# Mutating a minibinder against a Saprospiraceae protein tyrosine phosphatase

The target is a protein tyrosine phosphatase from a Saprospiraceae bacterium.

Target sequence: MKILMVCLGNICRSPLAEGIAKNLIAMRNLPWDVDSAGTIDWHEGNSPDARSIACARKFGIDISGQISRKIRKTDLIEYDIILAMDAQNFQDVQSMDGELARDKLYMIMNFLHPGRNLPVPDPYYGGEDDFDQVAAMLEDACNAMLDHLEARKLS

Starting minibinder: GKKEIVAHFIEVMNDPKMQRLLRVAKASDDDSANSAAILFLHAARYVRENPDKLDNEQFINDLQGVMKFFREDGKEFAEKHGLGEAIEVAKQ

The predicted pose of the binder on its target:
Amino acid sequence: MKILMVCLGNICRSPLAEGIAKNLIAMRNLPWDVDSAGTIDWHEGNSPDARSIACARKFGIDISGQISRKIRKTDLIEYDIILAMDAQNFQDVQSMDGELARDKLYMIMNFLHPGRNLPVPDPYYGGEDDFDQVAAMLEDACNAMLDHLEARKLS
Amino acid sequence: GKKEIVAHFIEVMNDPKMQRLLRVAKASDDDSANSAAILFLHAARYVRENPDKLDNEQFINDLQGVMKFFREDGKEFAEKHGLGEAIEVAKQ
């Protein structure tokens, strides 16, 4: 299983989601891969936001080695599932190729709260509490996602 | 100042020629134009939803960056699509 986490800049939310998902996948002993990308290229080549790095360390996770990149059309082919952090991210990925995205693209929070289309809020203009809240939401959402995906694999 | 930057951005985000350029750029395979359009629209949503928080320094820097793109790097893209007049609104 190849999983892609997508937010706007690939420096705050999707790096946290990638790190958290990798950690949970390892703990479940799953042979699955996770990467992340952004819908814009403005931060390409940069490490995650220092606040995301600090937040991940509170969970015992090191994301400092990740490098920001823009999502490519080839990602819609290579990845089995693509997870948007909010509705704008979802729409921007969908607009790249609606047919390739249709059966792969999901709002990550819908695994936790089906059908509600809730966002993982963008903490970029916020403070430490906003990043901590995002990380907690992503841990719950990633666990729900992995539960769902494992159940489908077994069936 | 910050107030002038925000006021100019609001003028630009409401201009019909700029709105057409953003739609074309958002649909484009040109990664720079596509990224700038996505970021511009993100900033426009932030302005509408957070009118009391528009003096945040990073937000002002992002506004200046996206406006600079459309004044300078996006000129050729706009002209290629017959939308060069949209760039004039982005100038001061």
């Amino acid at each position: 299983m190849k999983i892609l986490m997508v937010c706007l800049g690939n420096i705050c939310r999707s790096p946290l989601a990638e790190g958290i998902a990798k950690n949970l996948i390892a703990m479940r002993n799953l042979p699955w891969d996770v990467d992340s990308a952004g819908t814009i290229d403005w931060h390409e080549g940069n490490s995650p936001d220092a606040r995301s790095i600090a937040c991940a360390r509170k969970f015992g996770i090191d994301i400092s080695g990740q490098i920001s990149r823009k999502i490519r059309k080839t990602d819609l082919i290579e990845y089995d599932i693509i997870l948007a952090m909010d509705a704008q991210n979802f729409q921007d990925v969908q607009s790249m190729d609606g047919e390739l995205a249709r059966d792969k693209l999901y709002m990550i929070m819908n695994f936790l709260h089906p059908g509600r289309n809730l966002p993982v809020p963008d903490p970029y203009y916020g403070g430490e509490d906003d990043f901590d809240q995002v990380a907690a939401m992503l841990e719950d959402a990633c666990n729900a996602m992995l539960d769902h995906l494992e159940a489908r694999k077994l069936s | 100042g910050k107030k002038e930057i925000v006021a100019h951005f609001i003028e630009v985000m409401n201009d019909p020629k700029m709105q057409r350029l953003l739609r074309v750029a958002k649909a484009s395979d040109d990664d720079s134009a596509n990224s700038a359009a996505i970021l511009f629209l993100h900033a426009a949503r932030y302005v509408r939803e957070n009118p009391d928080k528009l003096d945040n320094e990073q937000f002002i820097n992002d506004l200046q960056g996206v406006m600079k793109f459309f004044r300078e790097d996006g000129k050729e893209f706009a002209e290629k699509h017959g939308l060069g007049e949209a760039i004039e609104v982005a100038k001061q």

All structures and binding effects here are computed rather than measured, and they may be mistaken.

## Trial 1: S35F and R45S

S35F with R45S is predicted to impair binding severely. In the starting design, S35 on binder helix 3 lies against target I40 and hydrogen-bonds to both the side chain and backbone of target D41, while binder R45 rests on target Q88. The variant cannot be placed reliably on the target. Phenylalanine lacks serine's hydroxyl, and serine lacks arginine's reach, so either mutation could be responsible. The starting design remains the working design.

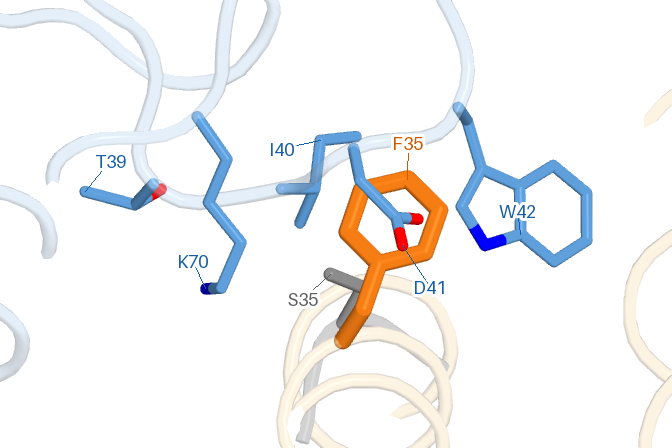
S35F overlaid on the earlier pose near target I40, D41 and W42, with the old side chain gray, the new one orange and target residues blue. These views use one predicted model apiece and draw its polar contacts as dashes; the text counts only contacts that most of the models share.

## Trial 2: S35G, A36K and L39S

These helix 3 mutations bring a large predicted loss and are dropped. Again, no dependable pose emerges. Glycine removes the hydroxyl that bonds to target D41 and tends to loosen helices. Binder L39 normally lies against target W42, with A36 at the ring's fringe, so serine and lysine probably make a poorer surface for that tryptophan.

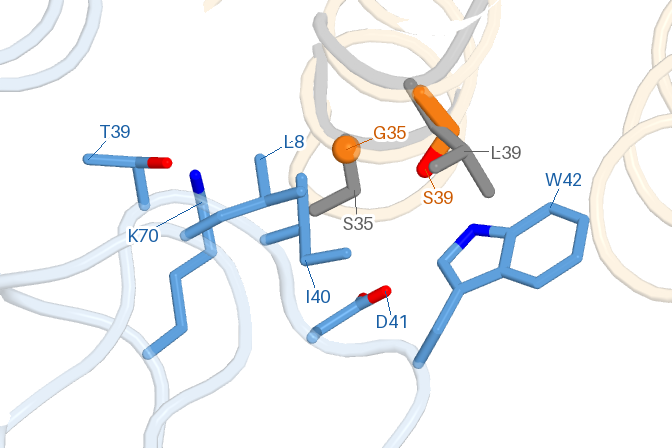
S35G and L39S overlaid on the earlier pose, with target I40, D41 and W42.

## Trial 3: D31F, I38M and F59Y

The modelled interaction gets much weaker with D31F, I38M and F59Y, which are discarded. Originally, binder D31 sits against target K70, I38 against target T39, I40 and D92, and F59, on helix 4, against target Y125. Removing a negative charge beside a lysine may hurt, but the variant's placement is too uncertain to separate the effects.

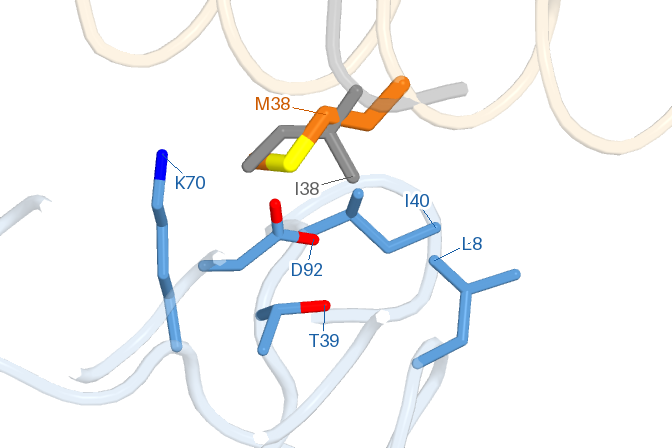
I38M with target T39, I40, K70 and D92.

## Trial 4: F59Y and G65F

Pairing F59Y with G65F on helix 4 gives a large predicted loss, so the working design stands. The tyrosine still meets target Y125, as binder D62 now does through packing. F65 lies against target W42, which glycine only grazed, and binder F69 joins it. These added contacts do not explain the loss, though the extra hydroxyl or ring might be awkward to accommodate.

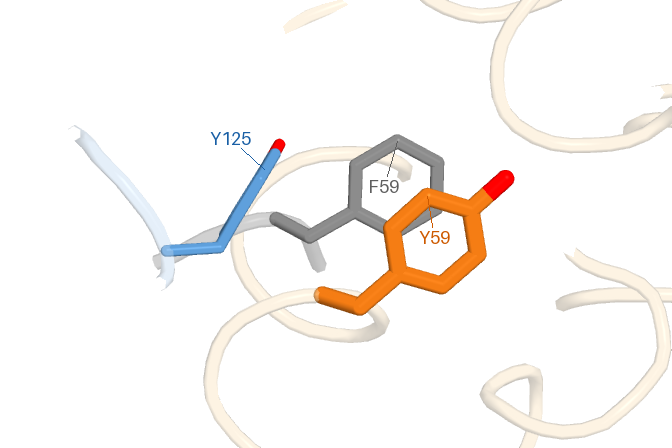
F59Y beside target Y125.

## Trial 5: D31W, L39T and D62N

This combination is predicted to impair binding heavily and is set aside. It yields no trustworthy pose. The mutations remove the binder's acid beside target K70, shorten its side chain against target W42, and neutralize D62, which hydrogen-bonds to target Y125. Any of these could contribute.

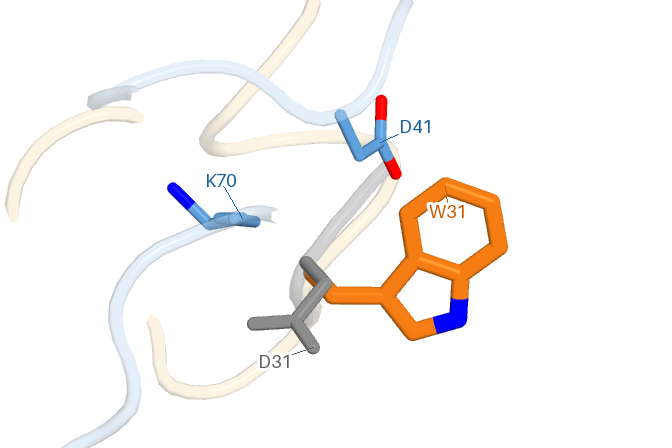
D31W overlaid on the earlier pose, with target D41 and K70.

## Trial 6: S35L and F59Y

With S35L and F59Y, the modelled interaction is far weaker, and neither is kept. The binder's position becomes uncertain. Leucine cannot reproduce serine's hydrogen bonds to target D41, but the tyrosine facing target Y125 is also suspect, having appeared in the losses of trials 3 and 4.

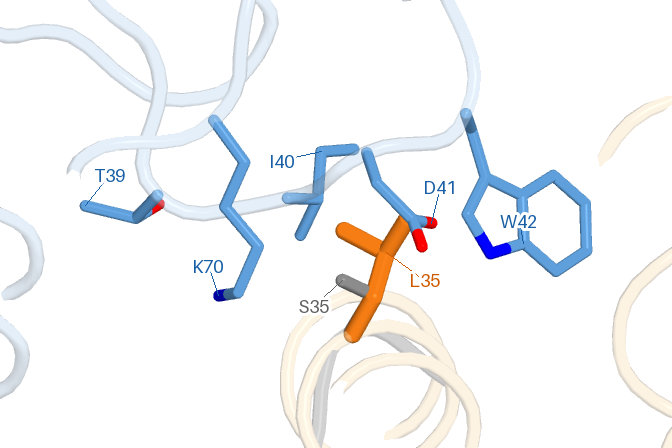
S35L overlaid on the earlier pose, near target I40, D41 and W42.

## Trial 7: D31M and S35V

A large predicted loss follows D31M and S35V, leaving the working design unchanged. Both replace polar binder residues with hydrophobic ones, next to target K70 and D41 respectively, and no reliable pose results. Glycine, valine, leucine and phenylalanine have now all accompanied losses at position 35. This suggests that the hydroxyl matters beyond size alone, although no trial isolates it.

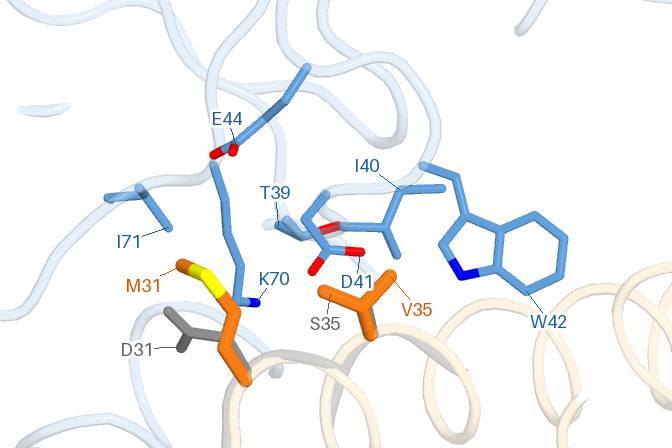
S35V and D31M overlaid on the earlier pose, with target I40, D41 and K70.

## Trial 8: I38K, Q58F and G65A

Together, I38K, Q58F and G65A are predicted to improve binding, and the variant becomes the working design. Binder K38 keeps isoleucine's packing on target I40 and D92 and hydrogen-bonds to the backbone of target T39. Lysine suits such a mixed site with its hydrocarbon stem and polar tip, although its charge comes close to that of target K70.

Binder Q58 lay against target Y124 and Y125 and hydrogen-bonded to Y124. F58 gives up that bond and rests on target R51 and Y124, both good partners for an aromatic ring. Binder A65, like glycine, only brushes target W42, but may steady helix 4.

Elsewhere, binder D31 trades packing for a salt bridge with target K70, A36 settles against target W42, and H42 hydrogen-bonds to target D122. The gain cannot be assigned to any single mutation.

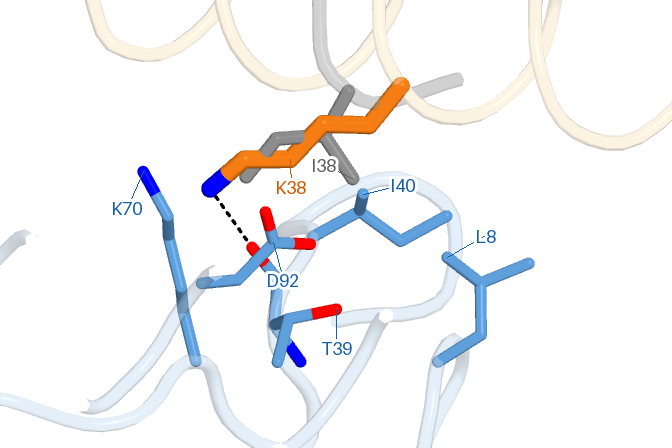
I38K among target T39, I40, K70 and D92.

## Trial 9: Y46F and A90L

The modelled interaction gets stronger with Y46F and A90L, and both enter the working design. On binder helix 3, F46 lies against target Y125 just as tyrosine did, suggesting that the hydroxyl is dispensable. Position 90, on binder helix 5, has no persistent target contact before or after. The contacts leave the gain unexplained, though leucine might support the binder's own fold.

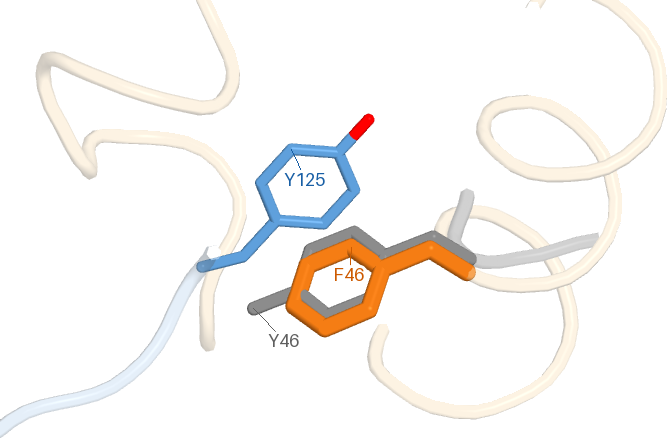
Y46F beside target Y125.

## Trial 10: L41Q and D62Q

L41Q and D62Q are predicted to impair binding sharply and are not adopted. Binder Q62 retains aspartate's hydrogen bond and packing with target Y125 and also reaches target Y124, while binder L39 picks up target I40. Neither residue at binder position 41 holds a lasting target contact. The contacts do not account for the loss, but glutamine there might disturb the binder's internal packing.

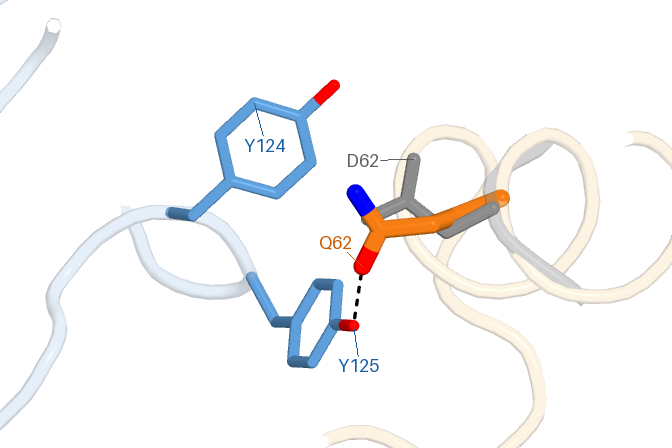
D62Q with target Y124 and Y125.

## Trial 11: R45L, F46L and F58S

These mutations produce a large predicted loss and are rejected. Binder R45 hydrogen-bonded to target Q88 and lay against it, whereas leucine loses touch. L46 meets target Y125 and also D122, but without a ring. S58 keeps target Y124 and loses R51.

The interface shifts more widely, too. Binder K26 exchanges its salt bridge with target D92 for a hydrogen bond to Q88, and binder N34 and K38 lose their hydrogen bonds to target K70 and T39. New contacts, including binder N50 bonding to target Y125, apparently do not compensate.

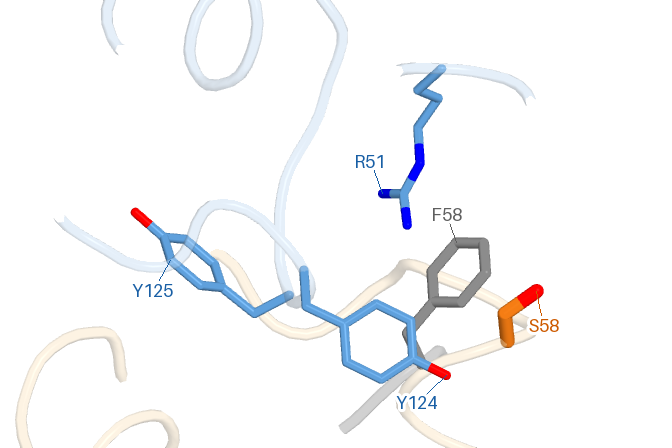
F58S with target R51, Y124 and Y125.

## Trial 12: S32K, D62Q and D73Q

The modelled interaction weakens greatly with S32K, D62Q and D73Q, so the working design is retained. Binder K32, like serine, only skims target D41. Q62 preserves aspartate's contacts with target Y125, and binder position 73 has no consistent target contact either way. The contacts offer no clear cause, although the mutations make the binder appreciably more positive.

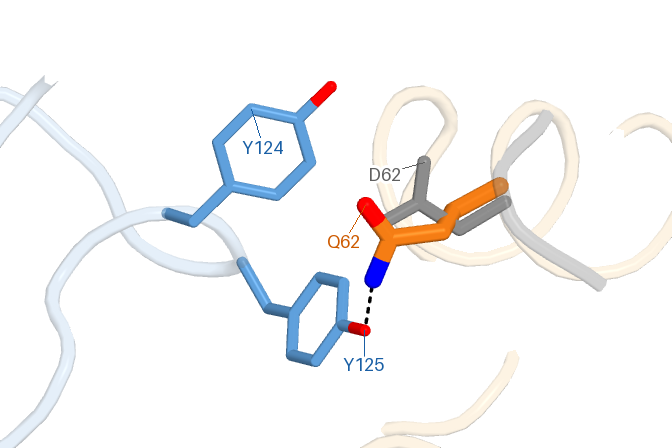
D62Q near target Y124 and Y125.

## Trial 13: S32K and D62Q

Without D73Q, the same pair still gives a predicted loss, though a smaller one, and is dropped. Binder K32 now forms a salt bridge with target D41, and Q62 lies against target Y124 and Y125, keeping its hydrogen bond. Even the new charge pair does not bring a net gain. Comparison with trial 12 suggests that D73Q adds an indirect cost in this background.

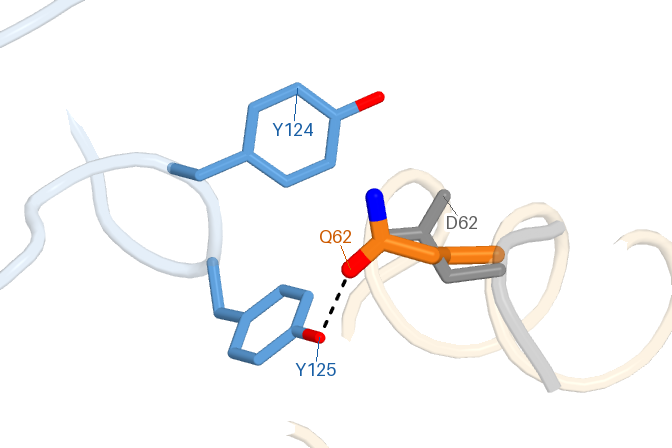
D62Q beside target Y124 and Y125.

## Trial 14: F46W, F58T and V66I

This set is predicted to impair binding and is not carried forward. Binder W46 still rests on target Y125, and I66, like the working design's valine, only grazes target W42. Binder T58 touches target Y124 and Y125 but loses R51. As with serine in trial 11, removing the ring from R51 is a plausible cost, though the other mutations may contribute.

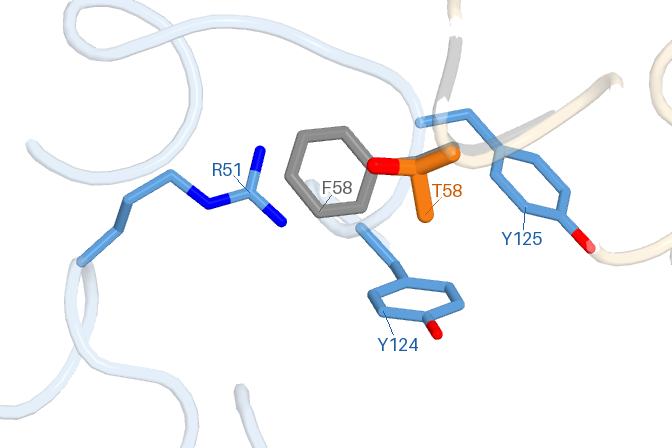
F58T with target R51, Y124 and Y125.

## Trial 15: L22V, L41Q and A43Q

L22V, L41Q and A43Q make the modelled interaction weaker and are discarded. Binder positions 22, on helix 2, and 41 have no regular target contact, and position 43 stays at the fringe of target Y125. Yet binder A36 loses its packing on target W42 and H42 its packing on target Y125, while D62 gains target Y124. Changes within the binder may have shifted helix 3.

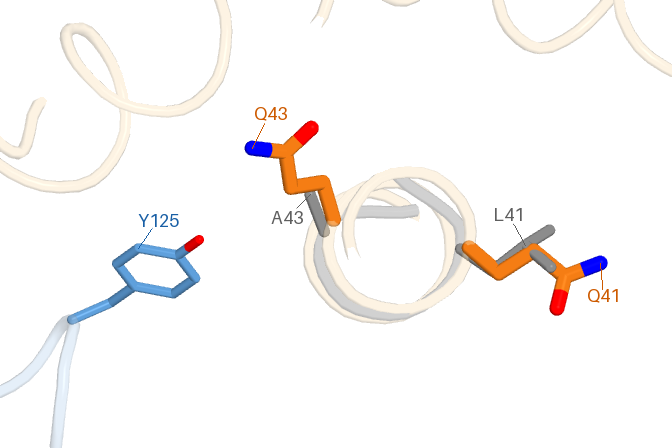
A43Q and L41Q with target Y125.

## Trial 16: A33V and E57D

A33V with E57D leaves predicted binding essentially unchanged, and the working design stays. Neither binder position, on helices 3 and 4 respectively, keeps contact with the target before or after, which fits the neutral result.

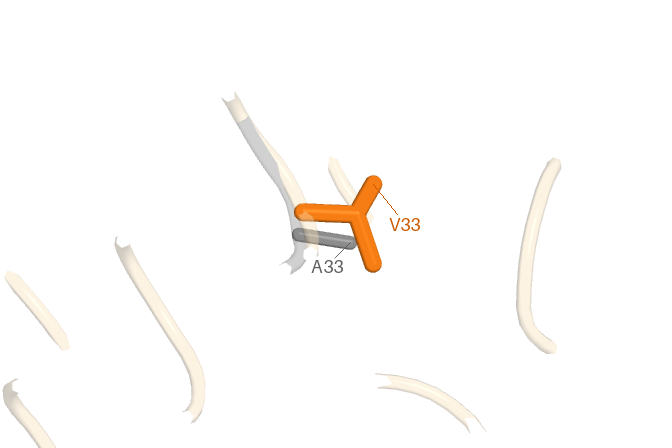
A33V, with no target residue close enough to be drawn.

## Trial 17: K17A and D62Q

The result of K17A and D62Q is a predicted loss, and neither is kept. Position 17, on binder helix 2, makes no sustained target contact. Binder Q62 again keeps its hydrogen bond to target Y125 and reaches Y124, with binder L39 meeting target I40. Every variant replacing D62 has fared worse, including the one with the similarly sized asparagine. The negative charge may therefore matter, although D62 is never mutated alone.

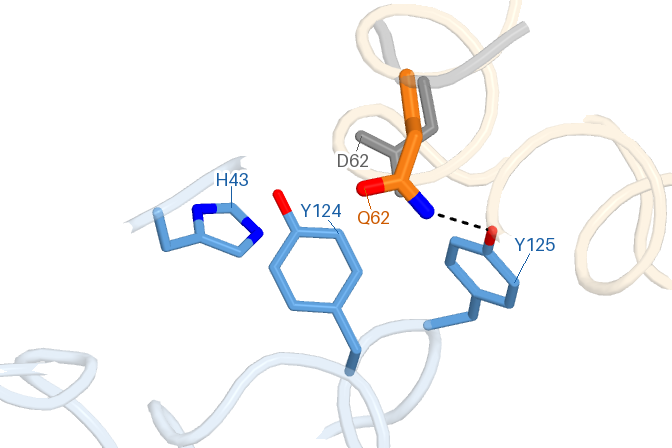
D62Q with target H43, Y124 and Y125.

## The final design

The best design overall comes from trial 9 and carries I38K, Y46F, Q58F, G65A and A90L. It is predicted to bind far better than the starting design, with a confidently modelled interface.

Final sequence: GKKEIVAHFIEVMNDPKMQRLLRVAKASDDDSANSAAKLFLHAARFVRENPDKLDNEFFINDLQAVMKFFREDGKEFAEKHGLGEAIEVLKQ

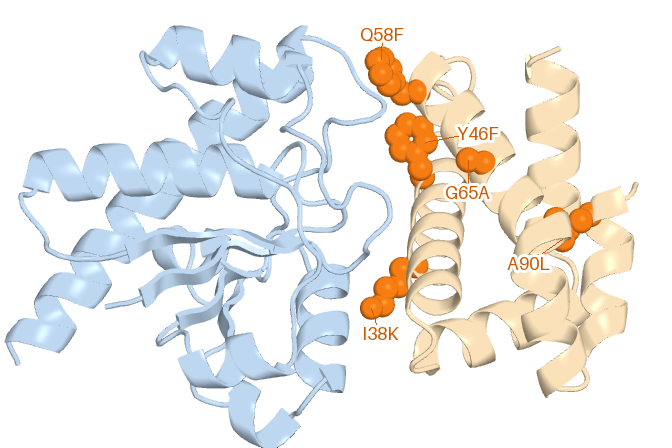
The final complex, with the target pale blue, the binder pale orange and side chains that differ from the start as orange spheres.

## What this target wants from a binder

The predictions favor a binder whose helices 3 and 4 cover the target loops bearing T39 to W42 and D122 to Y125. Because mutations come in groups, preferences at individual positions remain inferences.

On the first loop, they favor a small hydroxyl at binder position 35 for target D41, lysine at 38 for the backbone of target T39, and hydrophobic A36, L39 and F69 around target W42. On the second, they favor binder F46 and F59 against target Y125, aspartate at 62 bonding to it, H42 bonding to target D122, and an aromatic ring at 58 against target R51 and Y124. Polar pairs complete the modelled interface: binder D31 and N34 with target K70, binder K26 with target D92, and binder R45 with target Q88.

The predictions argue against replacing binder S35 or D62, putting hydrophobic residues at 31, or using small polar residues at 39 or 58. Tyrosine at 59 and glutamine at 41 also appear only in predicted losses. Extra contacts alone are a poor guide, since several variants gain them and are still predicted to bind more weakly.